Researcher: The site on this DUF4274 domain-containing protein, from the Rhizobium/Agrobacterium group, mixes acidic side chains that like water with aromatic rings that prefer burial. How does a minibinder cover both?

Target: MDGKFDSYDAEQRAMINWLTGRSPDARHAIAEDLNFDFAEDVFEWILTQPGCDLATAASYFWRAGPLECLEHPDTFEEDNLTIKRLVDRVNAGFYSRSEIYYGGQELWEGEEVCSWTVEEAEELREFARTHKASDLPWTLPEALVPPFGHRPVRISDEEDPSKSEELRRLFAGLGTGSGLIQQA

Starting binder: MSRAELGRRVLERLSPEEREELFRQLEREFPKSAKKARAIFASGDDEAAFRYVARQFLPPSGILQRGLKRLLQ

Here is the predicted structure of the unmutated complex.
């Protein structure tokens, strides 16, 4: 194995342990850096912590492919269960902390930034209008529609995956493909 | 323009070799997402499949980013 861990399960447990003493901002920064396919336990842990920022919940929701999940429910059965739990937490007011700015998913860096999240929100609303409520596993909570929040994330260099070689090395398996994700 | 249309137009701007490399990279780096994307393609909903693939490269990969730059020029 190319790190200090013998499985992704062990690596995820170590990441959760590292995150336990960290702020909601640090947890947000890590969530933004994680490989979506390999960090399922870490995401679920972060999203269920008291004080988890609404921006972190929104980042997960929009990365999960919510429109595709509704359009192809057989392919995304498990994803829709996870999204429903998140949506229920949003609607229950679980994510009362909303300090970190969330402007939506951005398509590229270093050029004109194009956020399509507001357009996708309208597509989700239209899907709900054209389908029976009993056929929908969840509906878009309007609280997740950007923009919201009022300040950038605040983390130390050792908590920033882009600046901490130690952090990247320790958890390389969870950020596999990070050049595709964390270079935003 | 919708995300589905944007995704499709970006992929059309990639050479056949770049498209194949993108799929190989997706399968290597995001195997669970690639499996879902293939299931969408198998259902015949190419637009949703391209939209879902594009999402996994946000921020975009170098290959996808080059396709975006070509589209915008």
């Amino acid at each position: 194995m190319d790190g200090k861990f013998d499985s992704y399960d062990a690596e995820q447990r170590a990441m959760i342990n590292w995150l336990t003493g960290r702020s909601p901002d640090a947890r947000h920064a890590i969530a933004e850096d994680l490989n979506f396919d390999f960090a399922e336990d870490v995401f679920e842990w972060i999203l269920t912590q008291p004080g988890c920022d609404l921006a972190t919940a929104a980042s997960y929701f929009w990365r999960a492919g919510p429109l595709e999940c509704l359009e192809h429910p057989d392919t995304f059965e498990e994803d829709n269960l996870t999204i429903k739990r998140l949506v229920d937490r949003v609607n229950a007011g679980f994510y009362s902390r909303s300090e970190i700015y969330y402007g939506g998913q951005e398509l590229w860096e270093g050029e004109e930034v194009c956020s399509w999240t507001v357009e996708e929100a309208e597509e989700l609303r239209e899907f709900a209008r054209t389908h029976k409520a009993s056929d929908l596993p969840w509906t878009l909570p309007e609280a997740l529609v950007p923009p919201f929040g009022h300040r950038p994330v605040r983390i130390s260099d050792e908590e920033d995956p882009s600046k901490s070689e130690e952090l990247r090395r320790l958890f390389a398996g969870l950020g596999t493909g990070s050049g595709l994700i964390q270079q935003a | 323009m919708s995300r589905a249309e944007l995704g499709r137009r970006v992929l059309e701007r990639l050479s056949p070799e770049e498209r194949e490399e993108l799929f190989r990279q997706l399968e290597r780096e995001f195997p669970k997402s690639a499996k879902k994307a293939r299931a969408i393609f198998a259902s015949g909903d190419d637009e949703a499949a391209f939209r879902y693939v594009a999402r996994q490269f946000l921020p975009p990969s170098g290959i996808l980013q080059r396709g975006l730059k070509r589209l915008l020029q």

Modeller: All the structures and binding changes here are a computer model's predictions, not observations. Each step modifies the template, the best binder so far.

Researcher: Start with binder changes Q25L, Y52H and L72Y.

Modeller: Q25 rests on target L180, Y52 lies against target E68 and F76, and L72 grazes target W108. The step is predicted to destabilize the complex. H52 keeps both partners, but L25 and Y72 hold nothing, and binder R55 loses its salt bridge to E68 as the binder shifts, which may contribute.

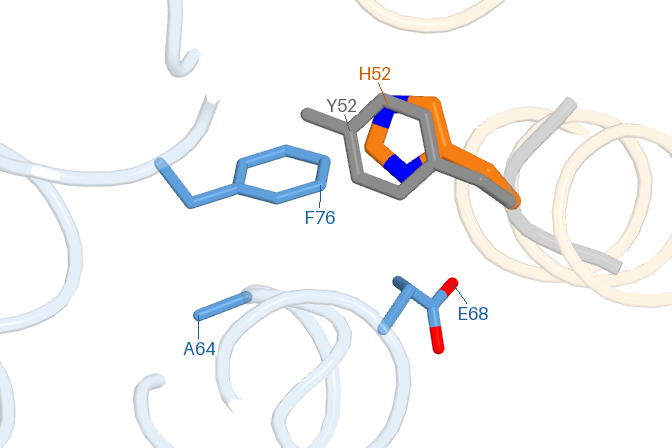
Y52H near target A64, E68 and F76, with the old side chain gray, the new one orange and target residues blue. These views use one predicted model apiece and draw its polar contacts as dashes; a bond that most other predictions lack is treated as absent in the text.

Researcher: What about R3V with Y52V?

Modeller: R3, in helix 1, forms salt bridges with target E68 and E120 and leans on W116; Y52 spans E68 and F76 from helix 4. This pair is predicted to destabilize the complex. V3 retains only W116 and V52 only E68, so lost charge pairing and aromatic packing are both plausible causes.

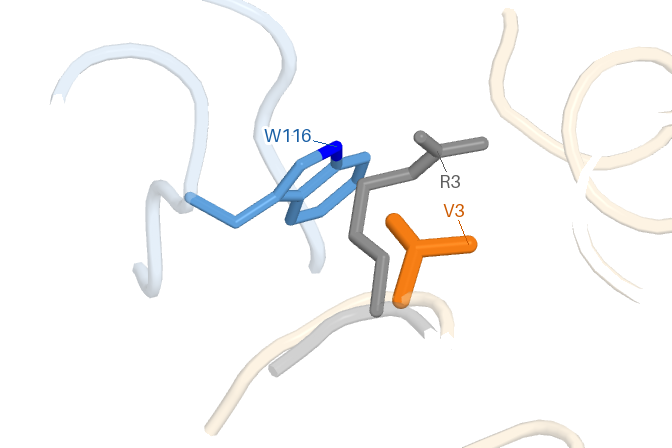
R3V beside target W116, with the old binder laid onto the new pose.

Researcher: And F57I with S61T?

Modeller: Both original residues touch target L180. Predicted stability is about unchanged, and the template stays. Neither replacement makes a lasting contact, suggesting that this packing is dispensable.

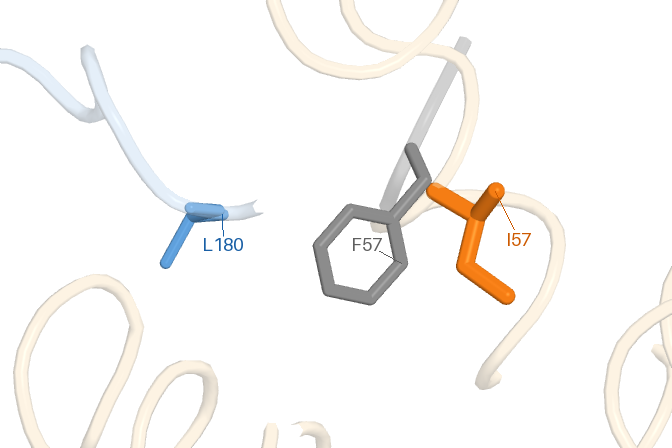
F57I near target L180.

Researcher: How do K36R and D45E fare?

Modeller: K36, in helix 3, lies across target T75 and F76 and pairs with D79. Loop residue D45 hydrogen-bonds to target H72, near E71. The changes are predicted to destabilize the complex. R36 keeps its partners, whereas E45 loses H72 and remains beside the negative E71, making it the likelier cause.

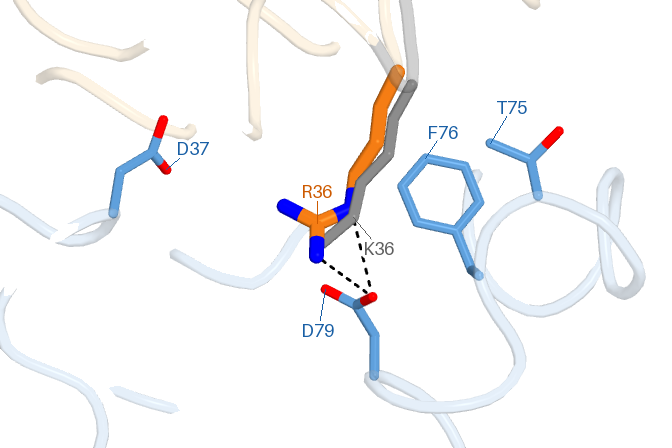
K36R among target D37, T75, F76 and D79.

Researcher: What of R13M and L72R?

Modeller: R13, in helix 1, has no steady partner, and L72, in helix 5, only brushes target W108. Together the changes are predicted to stabilize the complex, and both enter the template. Neither new residue holds the target. The benefit may be indirect, since the binder shifts and its R3 gains a salt bridge to target E123.

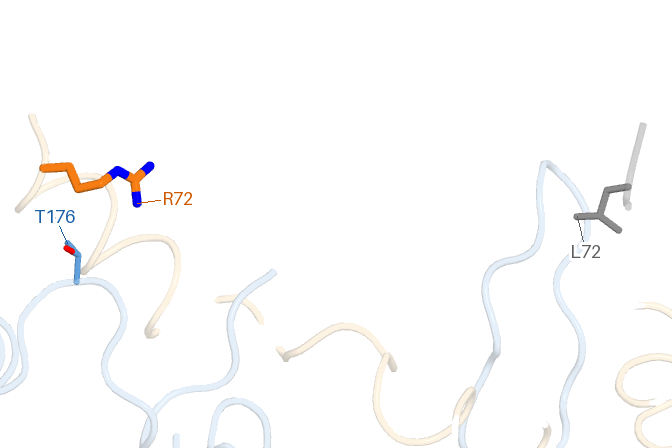
L72R near target T176, with the old binder laid onto the new pose.

Researcher: Then S33H with K36L?

Modeller: S33, in helix 3, hydrogen-bonds to target D37 through both backbone and side chain, while K36 engages target T75, F76 and D79. The step is predicted to destabilize the complex greatly. No reliable binding arrangement emerges, so disruption of those polar contacts is only a guess.

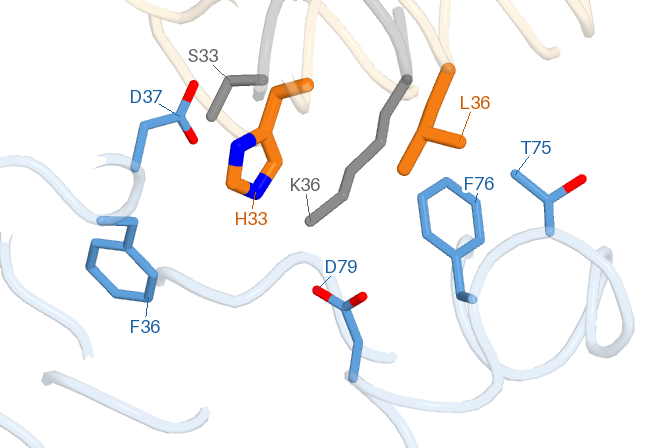
K36L and S33H with target F36, D37, T75, F76 and D79.

Researcher: What happens with R51G and L58R?

Modeller: Both sit in helix 4. Here R51 only skims target E68 and W116, and L58 rests against target Q105 and L107. The pair is predicted to destabilize the complex. G51 has no partner, and R58 lands beside target R63. Charge repulsion could be responsible, as could glycine loosening the helix.

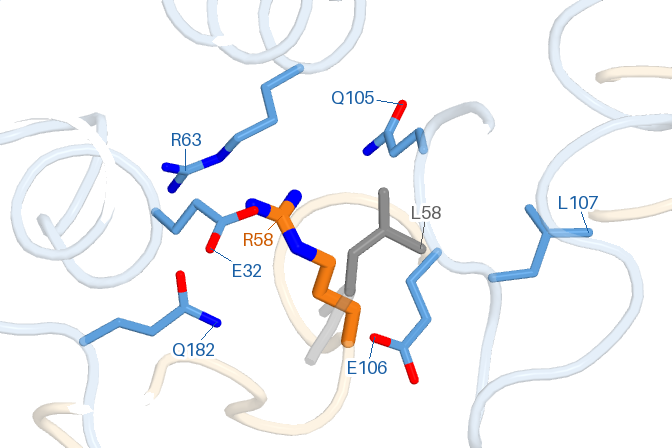
L58R among target E32, R63, Q105, E106, L107 and Q182.

Researcher: And Q65D with L71E?

Modeller: In helix 5, Q65 hydrogen-bonds to the backbone of target Q182, and L71 touches target R168. The prediction is essentially neutral, so neither change is kept. Both contacts disappear as the binder moves, implying that they add little.

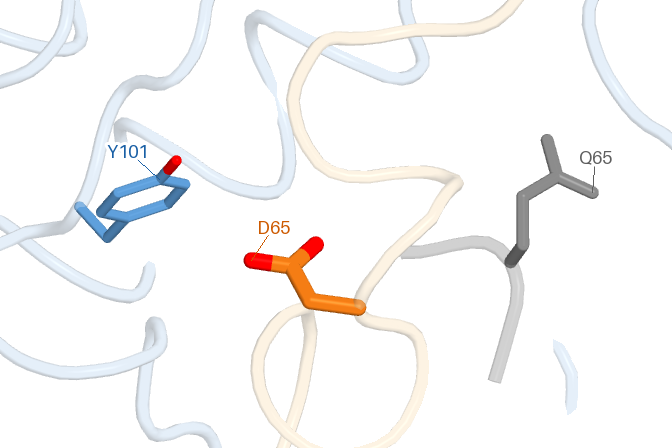
Q65D near target Y101, with the old binder laid onto the new pose.

Researcher: How about F23N, F50N and G62E?

Modeller: The phenylalanines, in helices 2 and 4, make no lasting target contact. The backbone of G62, in helix 5, hydrogen-bonds to target D33. This step is predicted to stabilize the complex greatly, and all three changes join the template. None of the new residues holds the target, but the binder resettles, its M1 backbone bonding to target W116 and its L6 reaching target W108. Meanwhile binder R3 loses its bridge to target E68, so the contacts do not readily explain so large a gain.

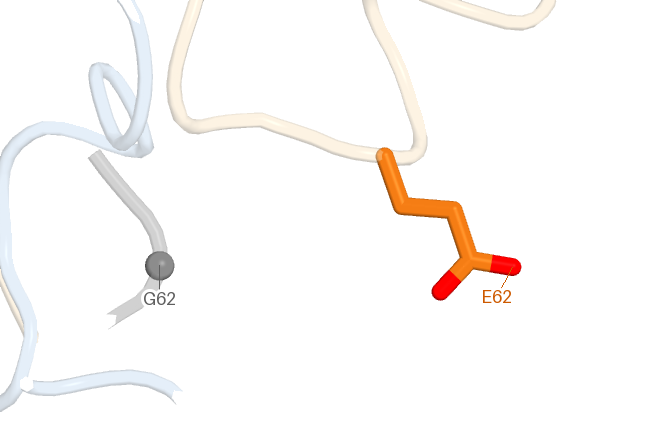
G62E, with the old binder laid onto the new pose and no target residue near enough to draw.

Researcher: What do D45T, R51V and P60D do?

Modeller: D45 bonds to target H72, R51 now bridges to target E68 and E71 while touching L67, and loop residue P60 sits against target G177 and S178. The trio is predicted to destabilize the complex severely. All three positions lose their contacts, and any of those losses could matter.

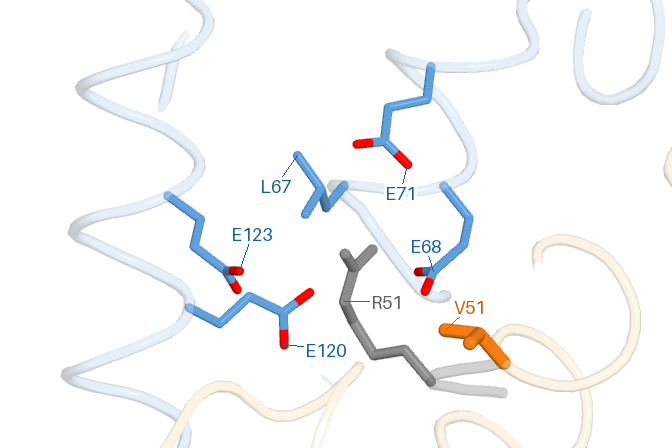
R51V with target L67, E68, E71, E120 and E123.

Researcher: And E29I with S33F?

Modeller: E29, in helix 2, bonds to target N35 through its backbone, and S33 holds target D37. These changes are predicted to destabilize the complex greatly. The backbone bonds survive, but F33 has no hydroxyl to offer D37, a likely cost, though I29 may contribute.

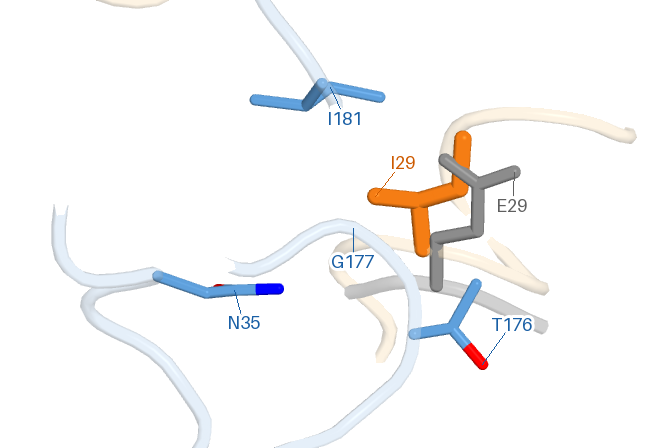
E29I near target N35, T176, G177 and I181.

Researcher: What about E29K, R51M and Y52V?

Modeller: E29 meets target N35, R51 pairs with target E68 and E71, and Y52 covers target E68 and F76. The combination is predicted to strongly destabilize the complex. K29 keeps the backbone bond, M51 touches target G65 and E68 without salt bridges, and V52 reaches only F76. Nonpolar contact seems a poor substitute for the charge and the ring.

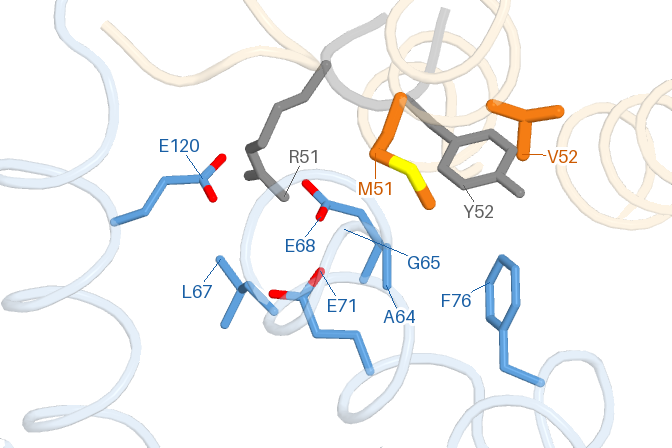
R51M and Y52V with target A64, G65, L67, E68, E71, F76 and E120.

Researcher: Then S2V, F30D and R72K?

Modeller: S2 and R72 graze target W116 and W108 respectively, and loop residue F30 lies on target N35. The step is predicted to destabilize the complex greatly. V2 brushes target E119, and K72 gains a salt bridge to target E109. D30 hydrogen-bonds to N35 but sits near target D37, where repulsion may outweigh those gains.

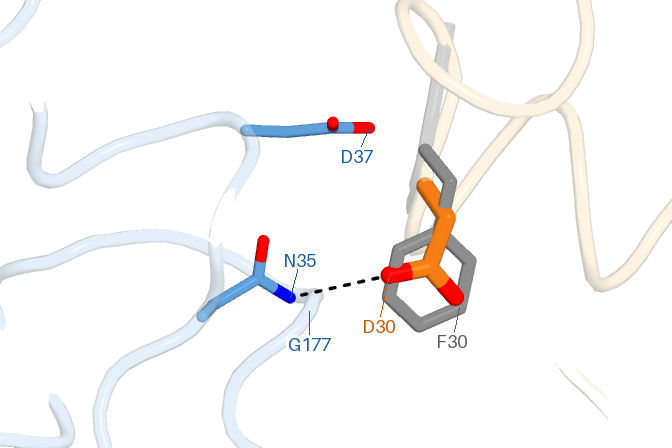
F30D beside target N35, D37 and G177.

Researcher: How do S33Y and R55Y fare?

Modeller: S33 bonds to target D37. R55, in helix 4, bridges to target E68 and E120, bonds to the W62 backbone and touches R63 and G65. The tyrosines are predicted to destabilize the complex severely. Y33 keeps only its backbone bond. Y55 touches target G65 and Q105 and hydrogen-bonds to E120, but cannot form salt bridges. Either position could account for the loss.

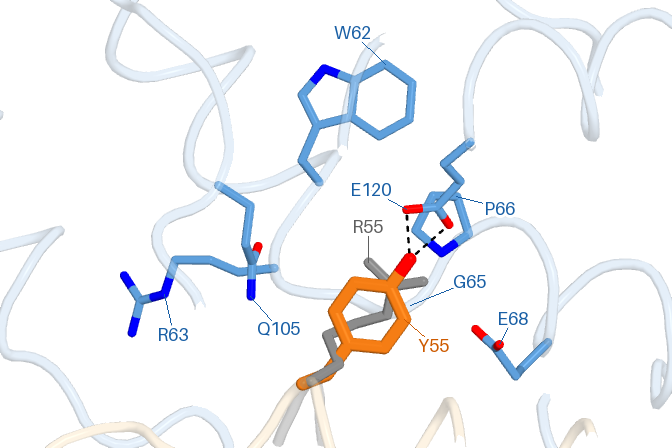
R55Y among target W62, R63, G65, P66, E68, Q105 and E120.

Researcher: And R3L with L58F?

Modeller: R3 now pairs with target E106 and E120 and leans on W116, while L58 has no steady partner. This pair is predicted to destabilize the complex. L3 keeps W116 and F58 reaches target E106 and V113, but the salt bridges vanish and binder L6 leaves target W108 and W116. The new packing apparently cannot compensate.

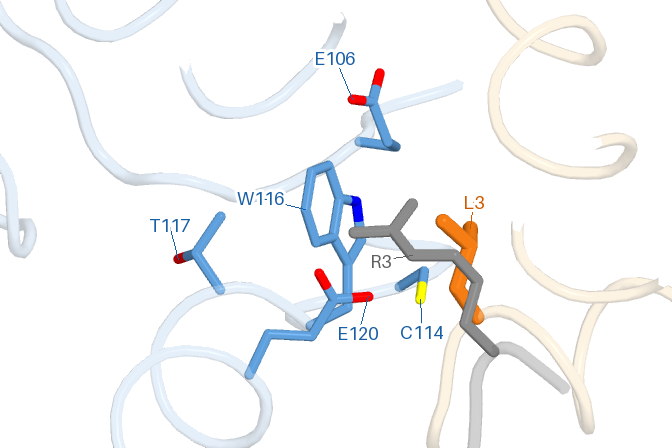
R3L with target E106, C114, W116, T117 and E120.

Researcher: Which design comes out best?

Modeller: The one carrying R13M, F23N, F50N, G62E and L72R, which together are predicted to stabilize the complex greatly relative to the start, with a confidently modelled interface.

Its sequence: MSRAELGRRVLEMLSPEEREELNRQLEREFPKSAKKARAIFASGDDEAANRYVARQFLPPSEILQRGLKRLRQ

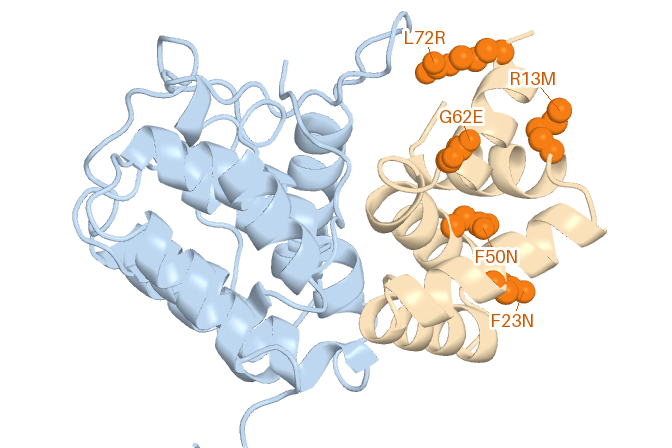
The final complex, with the target pale blue, the binder pale orange and side chains that differ from the start as orange spheres.

Researcher: So what does this target want from a binder?

Modeller: Changes always came in groups, so individual roles are inferences. The predictions favor arginines at binder positions 3, 51 and 55, facing target E68, E71, E106 and E120. They favor a small hydrogen-bond donor at 33 for target D37, aspartate at 45 for target H72, tyrosine at 52 against target E68 and F76, and probably a positive side chain at 36 for target D79.

Both predicted gains came from side chains without steady target contacts, so such positions are worth varying. The predictions argue against removing the arginine charges, putting bulky rings at 33, or bringing like charges together, as with an acid at 30 near target D37 or arginine at 58 near target R63.